The target was an HTH arsR-type domain-containing protein.

Target sequence: MSAIGIPTSEFTRQAGEATRLLKVMANECRLLVLCYLAEAGELSVGELIDRVGLSQSALSQHLAKLREEGIVATRKDAQCVFYRVCDPKAEQVLVLLHQIFCPELGNTSARELESGENA

Starting minibinder: SDPDAFTELFVRAFRISIKELKARGKLTPEVARRVAQRGERRFERILRLIVPSARERRQAMRRLRRRFEAVLAAQ

The two are predicted to dock like this:
Amino acid sequence: MSAIGIPTSEFTRQAGEATRLLKVMANECRLLVLCYLAEAGELSVGELIDRVGLSQSALSQHLAKLREEGIVATRKDAQCVFYRVCDPKAEQVLVLLHQIFCPELGNTSARELESGENA
Amino acid sequence: SDPDAFTELFVRAFRISIKELKARGKLTPEVARRVAQRGERRFERILRLIVPSARERRQAMRRLRRRFEAVLAAQ
Repeated sequence: MSAIGIPTSEFTRQAGEATRLLKVMANECRLLVLCYLAEAGELSVGELIDRVGLSQSALSQHLAKLREEGIVATRKDAQCVFYRVCDPKAEQVLVLLHQIFCPELGNTSARELESGENA
Repeated sequence: SDPDAFTELFVRAFRISIKELKARGKLTPEVARRVAQRGERRFERILRLIVPSARERRQAMRRLRRRFEAVLAAQ
């Protein structure tokens, strides 16, 4: 029986994995990369470089870490490698952060009303 | 620890959101405060699930608020 009383048998068993996941995601560059991937579905290395403003070698190191931790996966198409978020827990964290920090506070329409044409 | 990792995650996400709002001309002090408060409320609920000590939870909340204030001051 879990002495903590919250759905803790599952949460306690996964506590070490949850901490690891959060630490990997809580990096300036990696979080931004993950946000772009979640928004687009998948992106090539070139597309990520254009969005995050990192050198290719720095981005490659962050992508390698994300892949090593099982947070992203790759797909090859000809000579291009595409990345996508593949860890369901990471996706849930990204959705949660989006719900908190993007515009459901009455600013959901900020993105939808980007031009303000319907206002 | 877990609280520190959550703090960094929330601070990074908050900064990304504030920069995006500013870039689109949608950042006001009221909007920023609202987003910050929403983040603080959710962060506190998470802390209650994973940090048993009320003293440690209060410390983590103070740290988060200071970090959010620093993000806003940089804008």

All structures and changes in binding described here were predicted, not measured.

The predicted outcome of R38V was a large loss of binding relative to the starting design, which served as the first template. On binder helix 2, R38 had hydrogen-bonded to the backbone of target Q99 and formed a salt bridge with target E104. The mutant could not be placed with confidence, perhaps because a short, β-branched valine offered nothing in exchange for those links.

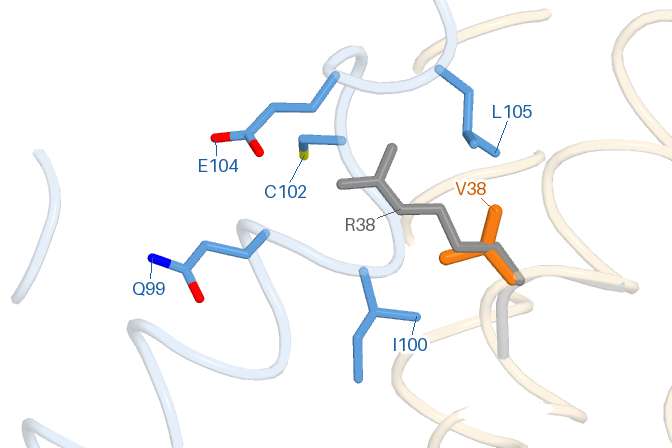
R38V laid onto the template's pose near target Q99, I100 and E104, with the old side chain gray, the new one orange and target residues blue. Throughout, dashed lines are the polar contacts of just the one model drawn; the description keeps to bonds found in a majority of the models.

With G39F, binding was expected to be far poorer. Binder G39, on helix 2, had only grazed target I100 and F101, and no reliable complex emerged with phenylalanine. The glycine probably let the helix approach those residues too closely for a ring to fit.

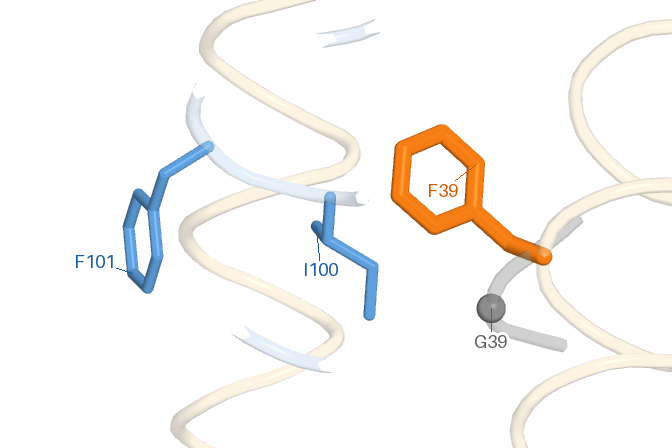
G39F beside target I100 and F101.

For E8A, the computed call was far worse. Binder E8, on helix 1, had made only glancing contact with target A26, yet the mutant's placement became uncertain. So small a contact did not explain the loss.

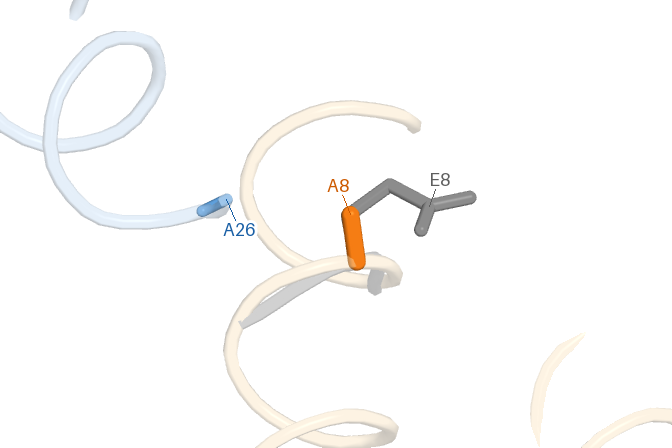
E8A overlaid on the template's pose, with target A26.

The modelled outcome of Q59R was no real change in binding, and the template was kept. Neither side chain at this site on binder helix 3 held a steady contact with the target. Binder R38 gained packing against target I100, without evident benefit.

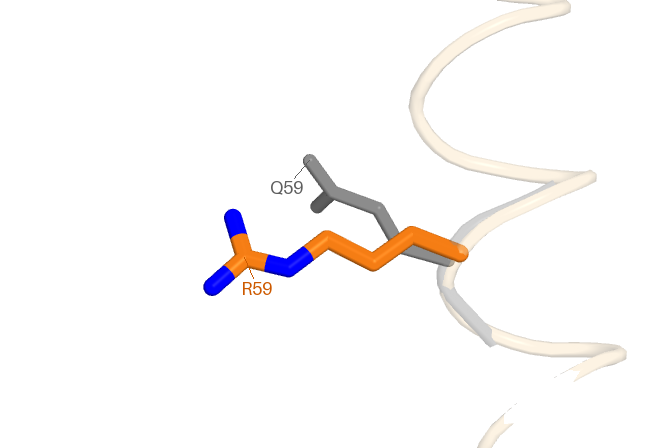
Q59R, with the old binder laid onto the new pose and no target residue near enough to draw.

With L9H, binding was predicted to be much poorer. L9 on binder helix 1 had nestled among target M25, A26, L31 and L97. The mutant had no dependable pose, which suggested that this nonpolar patch was a poor home for a polar imidazole needing hydrogen-bond partners.

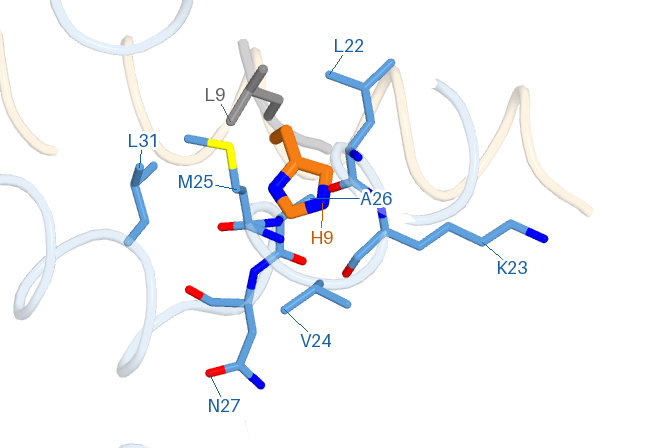
L9H laid onto the template's pose, with target residues including M25, A26 and L31.

A13L drew a prediction of far worse binding. A13, a turn further along binder helix 1, had rested against target L97 and F101. Leucine kept the site hydrophobic but left the binding mode unresolved, so the likely problem was size: there seemed to be room for little more than a methyl group.

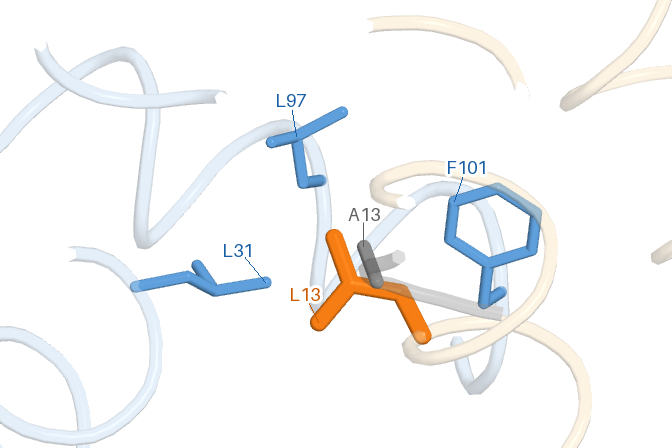
A13L among target L31, L97 and F101.

The computed outcome of D2E was a loss of binding, though a less severe one. Near the start of binder helix 1, D2 had both hydrogen-bonded to and leaned on target T19. Glutamate gave no trustworthy pose. It preserved the charge, but its extra methylene may have displaced the carboxylate from that bond without adding useful packing.

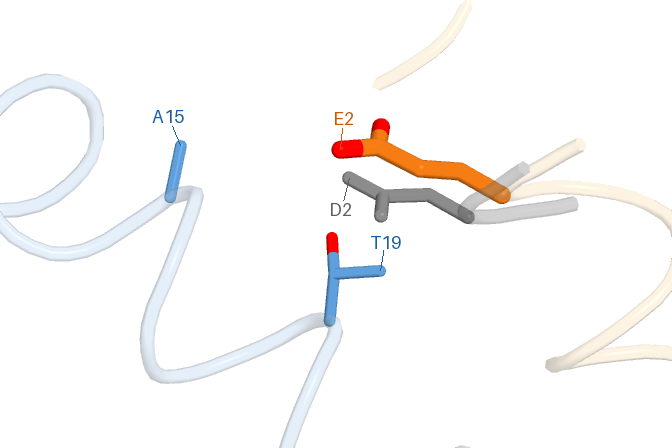
D2E superimposed on the template's pose, with target A15 and T19.

With F10R, modelled binding was far poorer. The ring of F10, on binder helix 1, had lain against target L97, I100 and F101, whereas the mutant found no convincing fit. Arginine presumably gave up that aromatic packing and brought a charge into a hydrophobic cluster with no acid to balance it.

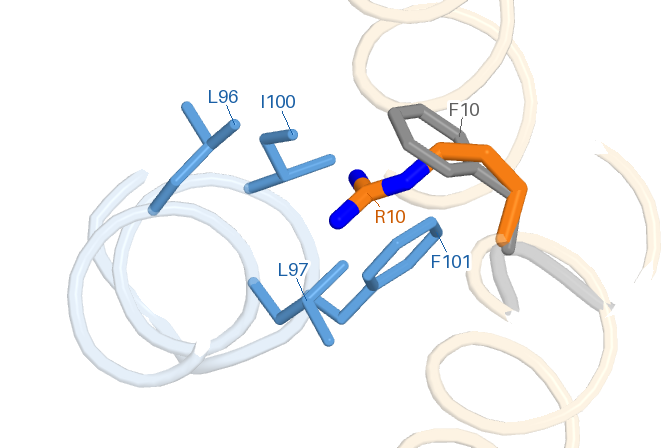
F10R laid onto the template's pose near target L96, L97, I100 and F101.

For A5Y, the predicted verdict was far worse. A5 on binder helix 1 had sat against target L22 and K23. With tyrosine the complex became uncertain, plausibly because a large ring held apart two helices that alanine had allowed to meet.

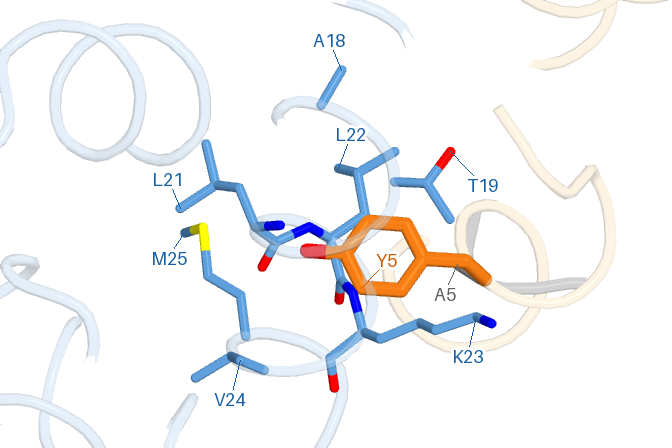
A5Y overlaid on the template's pose, with target residues including T19, L22 and K23.

The predicted outcome of R42A was a large gain in binding, and this mutant became the template. On binder helix 2, R42 had contacted target L96 and I100, of which alanine kept only I100. Elsewhere, binder R24 gained packing on target L105, binder K26 a hydrogen bond to the L105 backbone, and binder V31 a contact with target E104, while binder R38 lost its bond to the target Q99 backbone. Removing a long, charged side chain from a nonpolar surface may have let the binder settle more favorably.

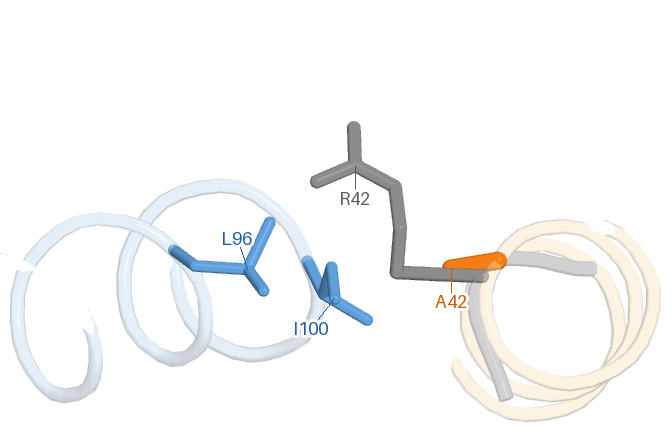
R42A next to target L96 and I100.

With R38W, binding was expected to be far poorer than that of the new template. There, binder R38 had hydrogen-bonded to the backbone of target I100, lain along target I100 and P103, and paired with target E104. The tryptophan mutant could not be positioned reliably. Its rigid indole was possibly too bulky for a space that a flexible arginine could thread.

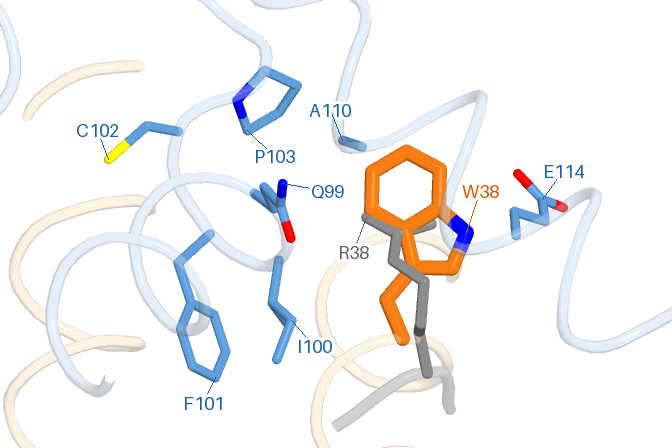
R38W with nearby target residues including Q99, I100 and P103.

For D2L, the computed call was far better, and the substitution joined R42A in the template. By this stage binder D2 had been touching target T19 without its earlier hydrogen bond. Leucine kept that contact and also reached target A18. Together with the glutamate result, this suggested that the target helix here rewarded nonpolar coverage more than an acidic group.

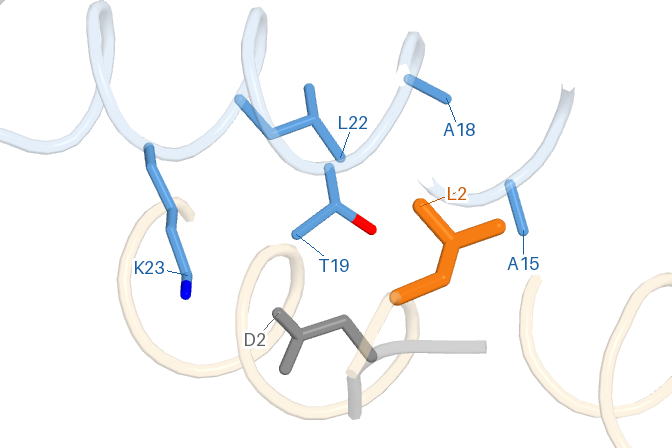
D2L facing target residues including A18, T19 and L22.

The modelled outcome of K19Y was essentially unchanged binding, so lysine stayed. K19 on binder helix 1 had formed a salt bridge with target E28, while tyrosine made no lasting contact with the target. The bridge apparently contributed little, as is common for ion pairs that compete with water.

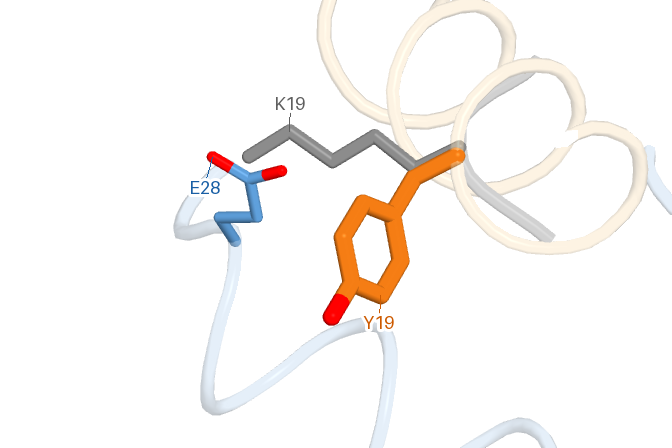
K19Y and target E28.

With R38L, predicted binding was comparable, and the template retained arginine. Leucine only brushed target I100, giving up the backbone hydrogen bond, the packing on target P103 and the salt bridge to target E104. Those links were thus dispensable in this template, and the earlier losses with valine and tryptophan may have owed more to shape. Each of these substitutions was made on a different template, however, so the comparison was not a clean one.

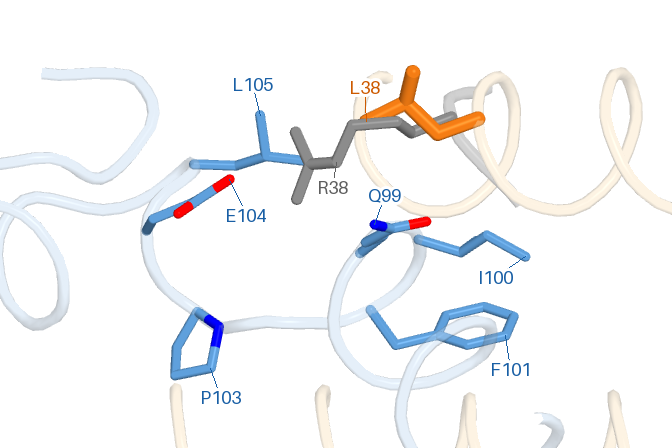
R38L near target residues including I100, P103 and E104.

R12Q drew a prediction of better binding and was carried into the template. On binder helix 1, R12 had touched target A26 and hydrogen-bonded to its backbone. Glutamine lost the bond but lay across target A26, N27 and E28. The shorter, neutral side chain seemed to follow this loop and the start of the next helix more closely.

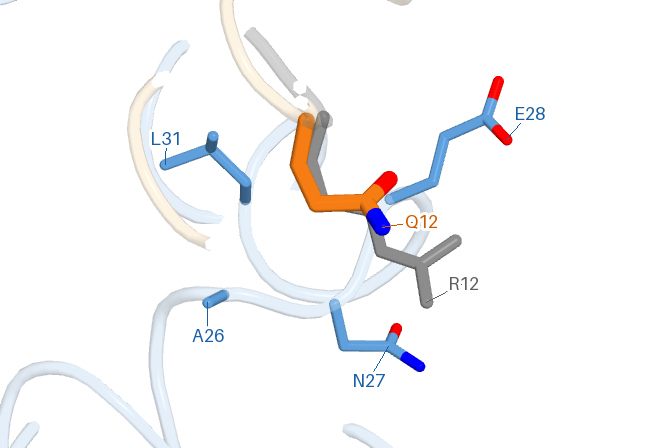
R12Q alongside target A26, N27, E28 and L31.

The computed outcome of S17A was no appreciable change in binding, and serine was kept. S17 on binder helix 1 had contacted target F101 and hydrogen-bonded to its backbone, while alanine preserved only the packing. Binder I16, E20 and L21 also lost contacts with target E28, L105 and E104, respectively. Neither the hydroxyl nor those contacts appeared essential.

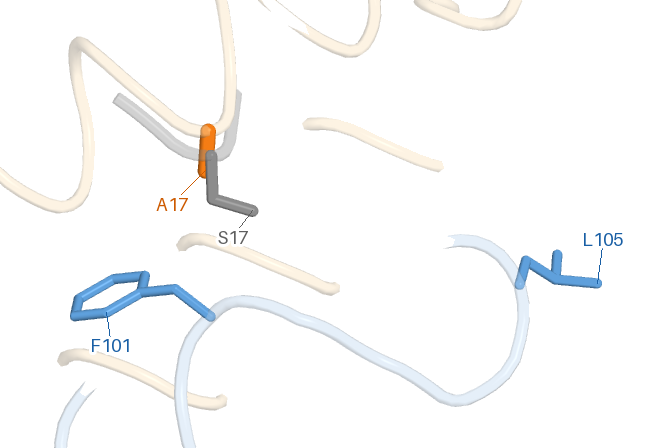
S17A with target F101 and L105.

The best design overall was D2L+R12Q+R42A, which had a confidently modelled interface and was predicted to bind far better than the starting minibinder.

Final sequence: SLPDAFTELFVQAFRISIKELKARGKLTPEVARRVAQRGERAFERILRLIVPSARERRQAMRRLRRRFEAVLAAQ

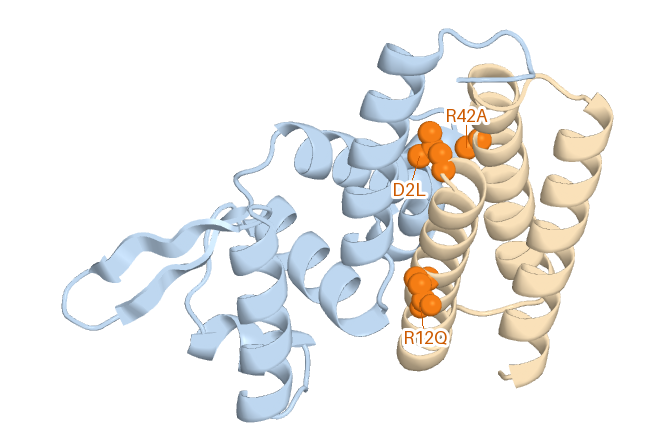
The whole final complex, with the target pale blue, the binder pale orange and the side chains of D2L+R12Q+R42A as orange spheres.

The predictions favored a binder whose first helix laid a closely fitted hydrophobic face over the target. Binder L9 covered target M25, A26, L31 and L97, and binder F10 covered target L97, I100 and F101; the polar or charged replacement tried at each was very costly. Leucine at binder position 2 extended this face to target A18 and T19 and was preferred to an acid. At position 12, beside the target's A26–N27 loop, neutral glutamine did better than arginine. Binder F6 met target L22, binder I16 met target L31 and L32, and binder F14, V35 and F68 gathered around target F101, although none of these was varied.

Small side chains were favored around that core: alanine at binder positions 5, 13 and 42, and glycine at 39. Position 38 accepted arginine or, in a later template, leucine, while valine and tryptophan fared badly. Binder E8 was worth keeping despite its slight contact, whereas the polar links made by binder S17, K19 and R38 could each be given up with little predicted effect. The main things the predictions argued against were added bulk where the helices approached closely and polar or charged groups on the target's hydrophobic surface, especially around L97, I100 and F101.